Interface edits in a minibinder against a Bradyrhizobium head decoration protein

The target was the head decoration protein from Bradyrhizobium: MATFNEGRHPAEFLLSEANGNRSRGNITVGASQNIVPGQVLGQITASGNWVMHDPVAADGSQTAGAIALYGAVTGAGATASISAIVREAEVNGKTLSYKAGLTAPQIAQIAVDLAAKQIIVR

The starting binder was a 79-residue minibinder: SEEEFDRLSPNEQDDLNYEMAHQLSEENLQRVRRLFEELGIDEEFRRLRALGPDNEEAQRRMRELRREQRRHYERVASQ

Folding the sequences together gives this model.
């Protein structure tokens, strides 16, 4: 297998972050998810679990609040723990992953939501 | 049925409530989001989770909140 990754890292979207990994947190990914590194996430307030951000939800996941550092695939009834950017970072907006089909206003709202966590999309 | 909903795990209940939200019109979705905000449901979930997974009363109360959310989805959808 060719292992030359040309300097690729799990956090390729990350431009800067607070010292000592203070921008990072362990999060629980909820059931039935297929997320990739750079995926914008929202938190279900009932469970505290994180899922793909979805602007047409009402369970809390409509508000963007984190960016996955690693991917996760979870089945029904399963969860996974991964590291994510949850605060105080600058990220490259061109490298983020969103739910398919978002409109430009919906993507713009993601940047507003993330800014509330001091995650600045550039 | 409500009894069937109550037998589901918390994750399964969250999944069903998620599906309900996606069946709402945009207008009704905004109504339910404003209602949950006005009722402080998100704040209450956060408070109850902070009591820890071993707090049986908090866990029971969170299941009641999920049921309340489902009833709100159903009421808004019927308007």
């Amino acid at each position: 297998m060719a292992t030359f990754n040309e300097g690729r890292h799990p956090a390729e979207f990350l431009l800067s972050e607070a010292n000592g990994n203070r921008s990072r947190g362990n999060i629980t990914v909820g059931a039935s998810q297929n997320i990739v590194p750079g995926q914008v996430l929202g938190q279900i307030t009932a469970s505290g679990n994180w899922v793909m951000h979805d602007p047409v939800a009402a369970d809390g996941s409509q508000t963007a609040g984190a960016i996955a550092l690693y991917g996760a695939v979870t089945g029904a009834g399963a969860t996974a723990s991964i590291s994510a950017i949850v605060r105080e970072a600058e990220v490259n907006g061109k490298t983020l992953s969103y739910k398919a089909g978002l409109t430009a206003p919906q993507i713009a709202q993601i940047a507003v939501d993330l800014a509330a966590k001091q995650i600045i999309v550039r | 049925s409500e009894e069937e909903f109550d037998r589901l795990s918390p994750n399964e209940q969250d999944d069903l409530n998620y599906e309900m939200a996606h069946q709402l019109s945009e207008e009704n979705l905004q109504r339910v989001r404003r209602l949950f905000e006005e009722l402080g449901i998100d704040e209450e979930f956060r408070r109850l989770r902070a009591l820890g997974p071993d707090n049986e009363e908090a866990q029971r109360r969170m299941r009641e909140l999920r049921r309340e959310q489902r009833r709100h989805y159903e009421r808004v959808a019927s308007q």

All structures and binding outcomes below were computed from models, not measured.

The predicted grip of the N17L/E19K/D42F mutant on the target loosened sharply relative to the starting design, the first template. Binder Asn17 and Glu19 had made no lasting contact, whereas Asp42 had hydrogen-bonded to target Thr45. A phenylalanine side chain cannot form that bond, but the mutant could not be placed reliably on the target, and the cause remained uncertain.

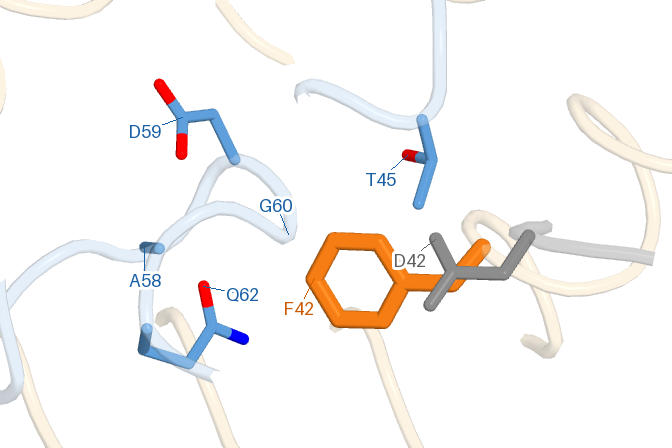
D42F is shown near target Thr45, Ala58 and Asp59, with the old side chain gray, the new one orange and target residues blue. Only one of the repeated predictions is pictured each time, with dashes for its possible hydrogen bonds; the text counts only contacts that most of the models share.

According to the prediction, L29F/F36M/D42S bound far worse than the template. Binder Leu29 had rested against target Val56, Phe36 had grazed target Ala58, and Asp42 had bonded to target Thr45. No dependable complex emerged, possibly because a rigid ring fitted poorly beside the valine or serine fell short of the threonine.

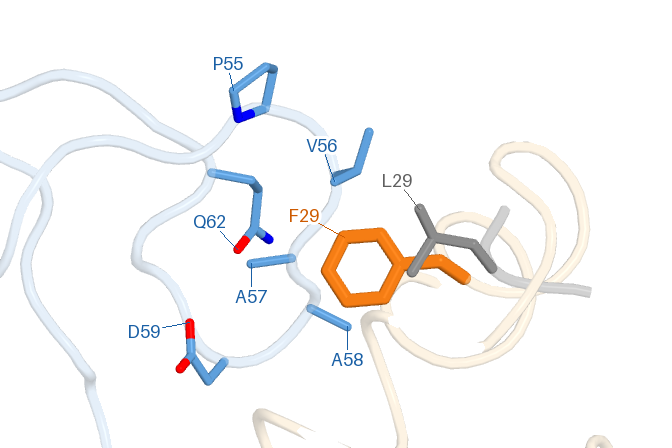
L29F is overlaid on the template's pose near target Pro55, Val56 and Ala58.

The Y18N/F45Y/R49N mutant showed much poorer predicted binding, with no well-defined placement. Binder Tyr18 had hydrogen-bonded to target Asp54, Phe45 had covered target Thr45 and Ala46, and Arg49 had bonded to the backbone of that threonine. The much shorter asparagines may have been unable to span these gaps.

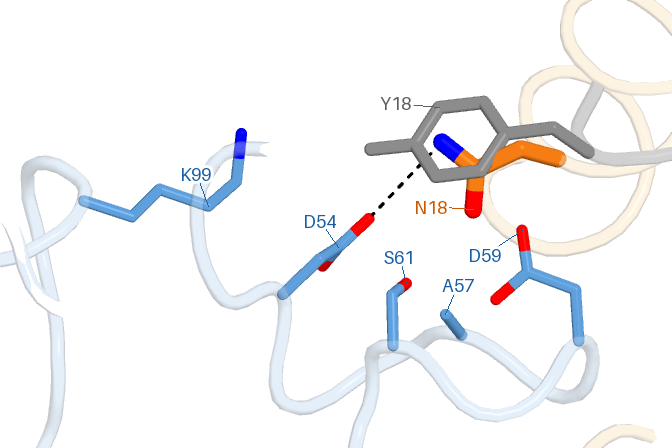
Y18N is shown with target Asp54, Ala57 and Asp59.

Relative to the template, D15E/F45M/R49K seemed to strongly disfavor complex formation in the model, leaving the binder's position unresolved. Binder Asp15 had only brushed target Ser32, while Phe45 and Arg49 had held the target loop from Thr45 to Gly48. The edits preserved charge and hydrophobicity, suggesting that side-chain shape or hydrogen-bond geometry also mattered.

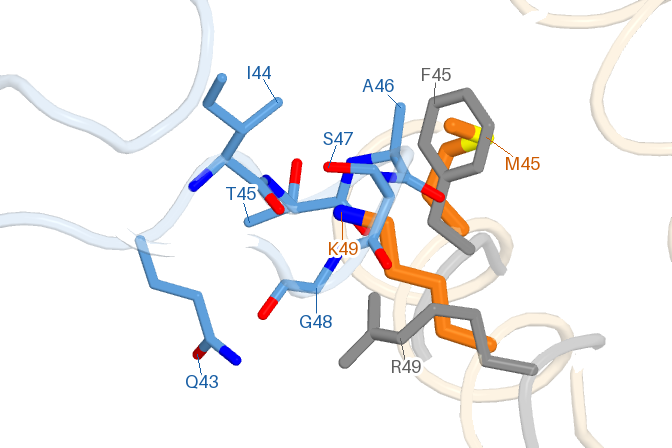
R49K and F45M are overlaid on the template's pose beside target Gln43 through Gly48.

The binder was altered by N28G/E56P/E57R. Its predicted grip was thereby tightened, and this mutant became the template. None of these positions steadily touched the target before or after, and elsewhere binder His22 lost its contact with target Ala57, as did Asp42 its hydrogen bond to target Thr45. The contacts therefore did not explain the gain; a change in helix conformation or overall charge may have contributed.

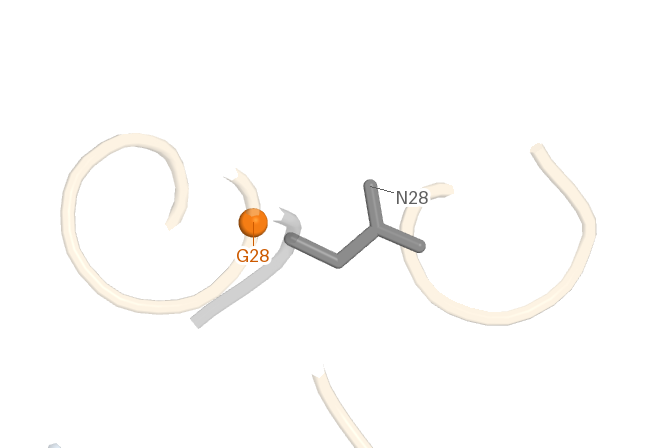
N28G is shown with no target residue close enough to draw.

Introduced into the binder, A21Q/L35I/R70F improved the predicted affinity, and these edits were also carried into the template. Binder Ala21 had merely skimmed the target, but Gln21 lay against target Ala57 and Asp59 and hydrogen-bonded to the backbone of Ala58 and to both backbone and side chain of Asp59. An amide, which both donates and accepts hydrogen bonds, suits such a loop. Binder Tyr18 meanwhile left target Asp54 and Ala57 for the target's strands, bonding to Gln33 and settling against Ile44 and Val51. Binder positions 35 and 70 made no lasting contact, so Gln21 was the likeliest contributor, although it was not tested alone.

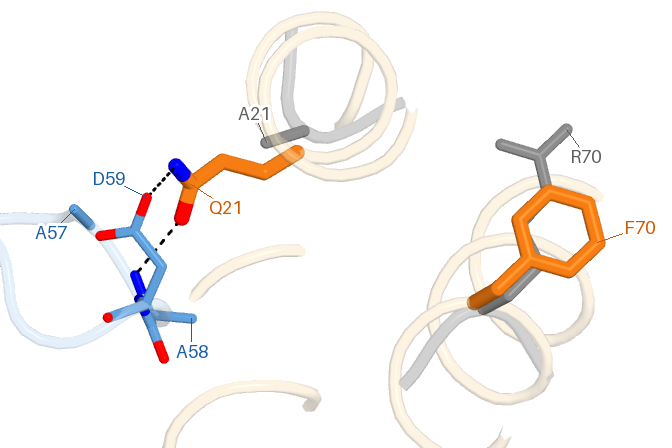
A21Q and R70F are shown with target Ala57, Ala58 and Asp59, the old binder overlaid on the new pose.

The modeled grip of the E19K/Q23H/D42F mutant neither tightened nor loosened appreciably, so the template was kept. Binder Phe42 gave up the hydrogen bond to target Thr45, which Asp42 had regained in this template, but packed against target Thr45, Ala58 and Asp59, perhaps in compensation. Binder Lys19 hardly reached the target, His23 made no lasting contact, and Arg66 lost its bond to the backbone of target Ala46. Tolerance of E19K and D42F here suggested that the first mutant had suffered from N17L or from its different background.

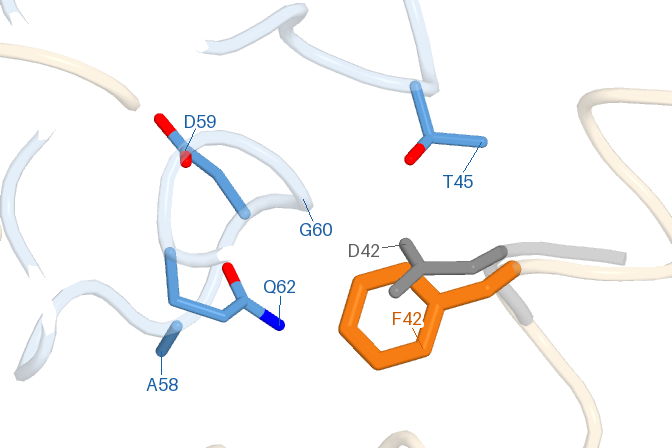
D42F is shown with target Thr45, Ala58, Asp59 and Gly60.

According to the prediction, R33H/D42E/R66N bound far worse than the template. Binder Arg33 had bonded to the backbone of target Pro55 and lain along Ala58 and Gln62; histidine kept only the Ala58 contact. Binder Asn66 lacked the arginine's backbone bond to target Ala46, and Leu29 came away from target Val56. New bonds from binder Glu42 and Asp15 to the target backbone, at Gly60 and Gly77 respectively, apparently did not offset these losses.

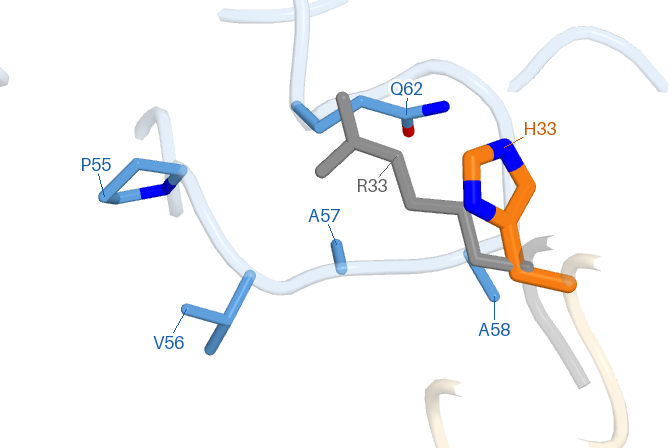
R33H is shown with target Pro55, Ala58 and Gln62.

The R33Y/D42K/R49H mutant showed far poorer computed binding and yielded no trustworthy complex. All three original binder residues had formed hydrogen bonds, Arg33 to target Pro55 and the others to target Thr45. Disturbing the hold on both loops at once plausibly accounted for the decline.

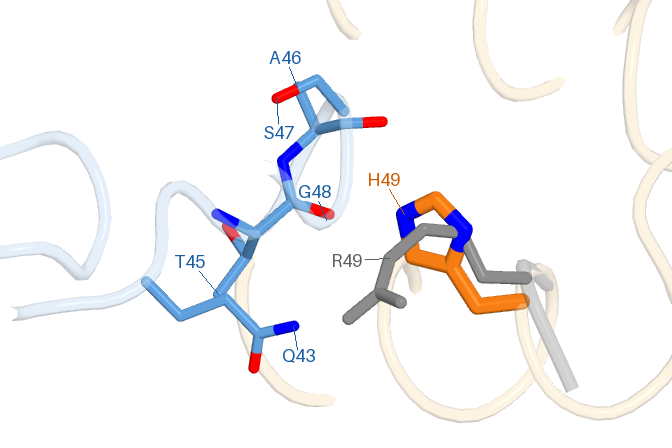
R49H is overlaid on the template's pose near target Thr45, Ser47 and Gly48.

Relative to the template, D15E/A50R/Y73L seemed to leave predicted complex formation essentially unaffected, and it was not adopted. The longer binder Glu15 reached target Ala31 and bonded to the backbone of Gly77, both of which aspartate had only grazed. Binder Leu73 lost the tyrosine's faint contact with target Ala58 and Asp59, and position 50 stayed clear of the interface. The added hydrogen bond thus brought no net benefit.

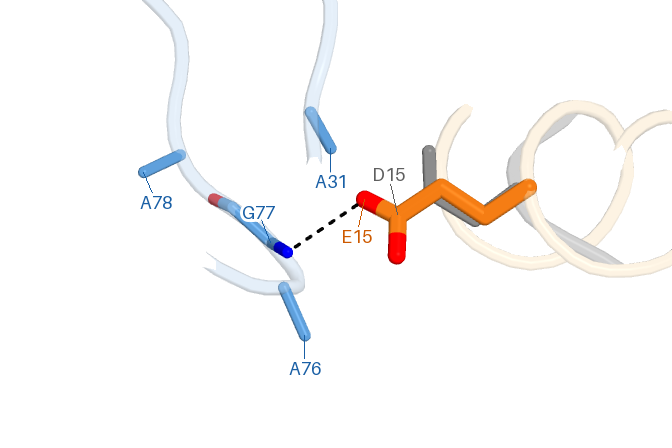
D15E is shown with target Ala31, Ala76 and Gly77.

The binder was altered by L29W/F36Y/R49S. Its predicted grip was thereby greatly loosened, and its placement became uncertain. Binder Leu29 and Phe36 had made nonpolar contacts with target Val56 and Ala58, where extra bulk or a hydroxyl may have fitted badly. Serine probably also lacked the reach of binder Arg49 toward target Thr45 and Gly48.

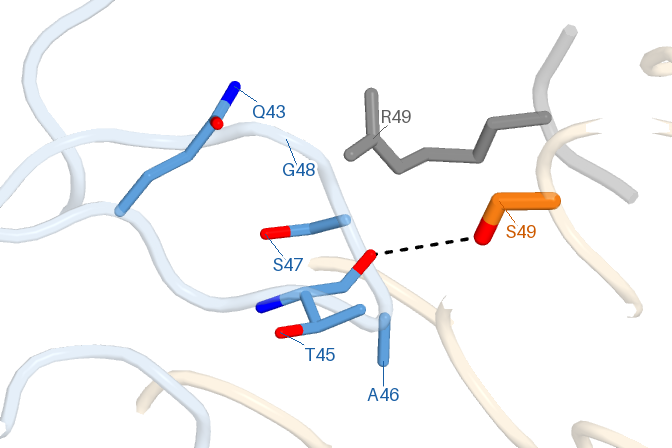
R49S is shown with target Thr45, Ala46 and Gly48.

Introduced into the binder, L16A/F70R/V76I roughly conserved the predicted affinity, and the template stood. None of these positions engaged the target in either form, although binder Asp14 gained a contact with target Ser47. Restoring Arg70 at no evident cost suggested that Phe70 had added little to the earlier improvement.

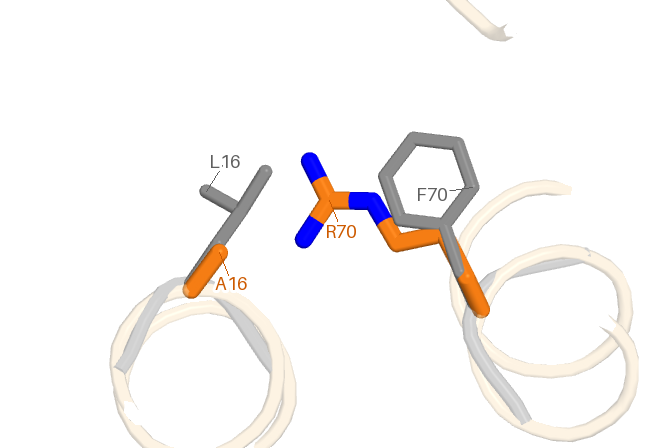
L16A and F70R are shown with no target residue near enough to draw.

The computed grip of the L29F/F45A/R49M mutant loosened severely, and no reliable arrangement was found. Alanine removed the binder ring that had covered target Thr45 and Ala46, and methionine, although long, could not donate the hydrogen bond that Arg49 had made to the target backbone. Either loss, or crowding of target Val56 by binder Phe29, could have been responsible.

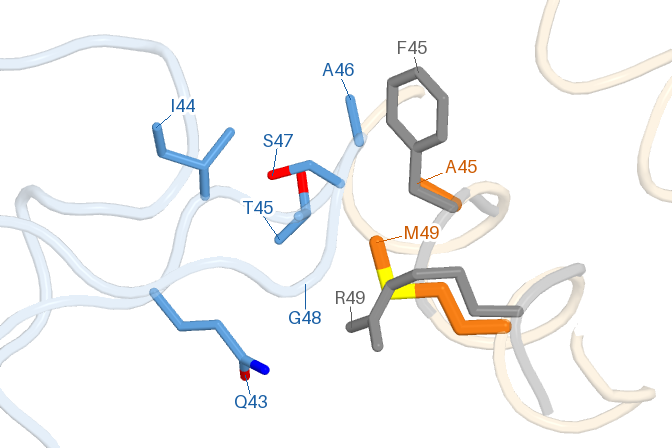
R49M and F45A are overlaid on the template's pose beside target Gln43 through Gly48.

According to the prediction, D42S/R49W/Q69I bound much worse than the template, again without a settled position. Binder Gln69 had scarcely met target Ala46, so the more probable cause was the replacement of Asp42 and Arg49, both hydrogen-bond partners of target Thr45.

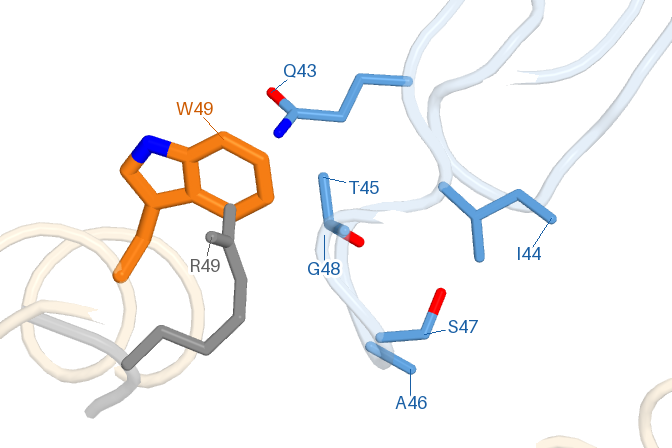
R49W is overlaid on the template's pose near target Thr45, Ser47 and Gly48.

The Q21I/V32I/F45Y mutant showed much poorer predicted binding. Binder Ile21 still lay against target Ala57 through Asp59 but made none of the glutamine's hydrogen bonds, and binder Tyr18 left the strands to rejoin target Asp54. Binder Ile32 and Tyr45 kept the contacts of their predecessors. This pattern supported a role for the Gln21 amide, without ruling out a cost from the other edits.

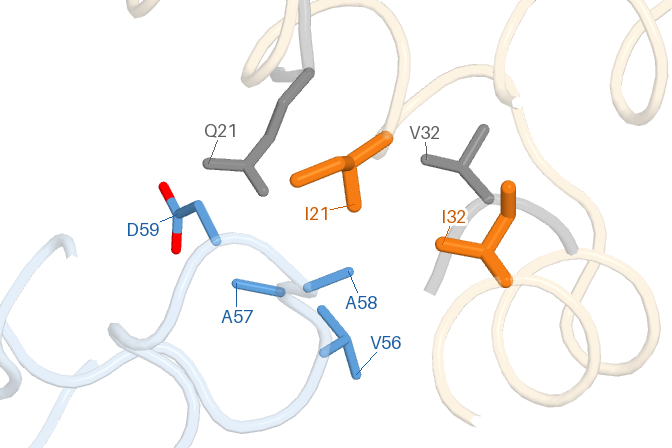
Q21I and V32I are shown with target Val56 through Asp59.

Relative to the template, E26G/R33L/F45L was predicted to strongly disfavor complex formation. Binder Leu33 retained contact with target Ala58 but lost Gln62 and the backbone bond to Pro55, as histidine had. Binder Leu45 still met target Thr45 and Ala46, and Gly26 gave up only a glancing contact with target Val56. Loss of Arg33 was the most visible explanation, though glycine might also have destabilized its helix.

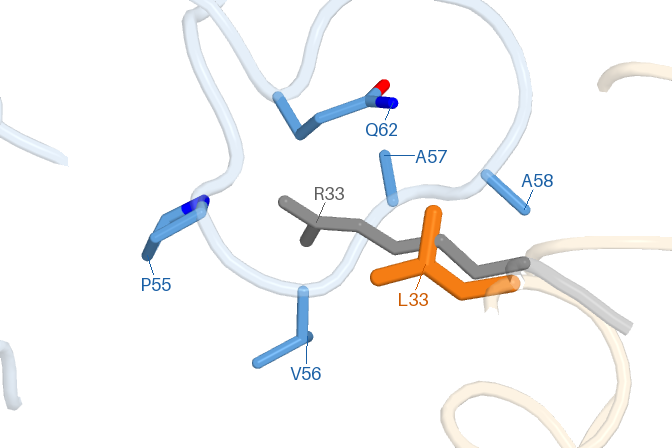
R33L is shown with target Pro55, Ala58 and Gln62.

The best design overall combined N28G/E56P/E57R with A21Q/L35I/R70F, had a confidently modeled interface, and was predicted to bind far better than the starting binder: SEEEFDRLSPNEQDDLNYEMQHQLSEEGLQRVRRIFEELGIDEEFRRLRALGPDNPRAQRRMRELRREQFRHYERVASQ

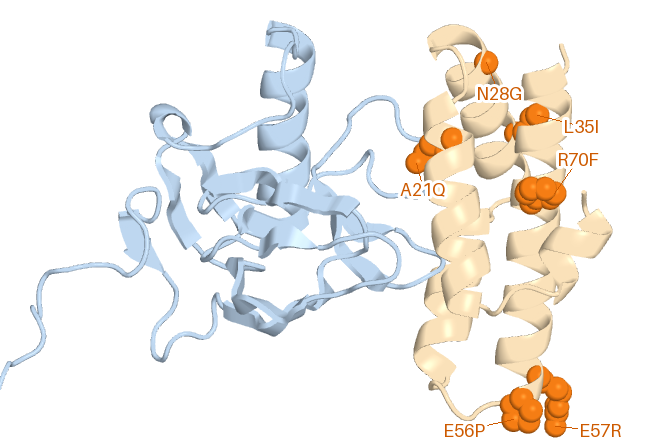
The final complex is shown with the target pale blue, the binder pale orange and side chains that differ from the start as orange spheres.

The predictions favored a binder that held two target loops through hydrogen bonds to their backbone, flanked by nonpolar packing. At the target loop from Pro55 to Gln62, this meant an amide at binder Gln21, a long hydrogen-bond donor at Arg33, a moderately sized aliphatic side chain at Leu29 and a nonpolar ring at Phe36. At the target loop from Thr45 to Gly48, it meant an aromatic ring at binder Phe45 and arginines at 49 and 66 to reach the backbone, supported by Arg46 and Asp42, although phenylalanine was tolerated at 42 in one background. Binder Tyr18 added a ring and a hydroxyl against the target's strands.

The predictions argued against removing the Gln21 amide, placing aromatic residues at binder position 29, or replacing Arg33, Phe45 or Arg49, even with similar residues. Every mutant carrying such an edit fared far worse, although edits always came in groups and individual contributions could only be inferred.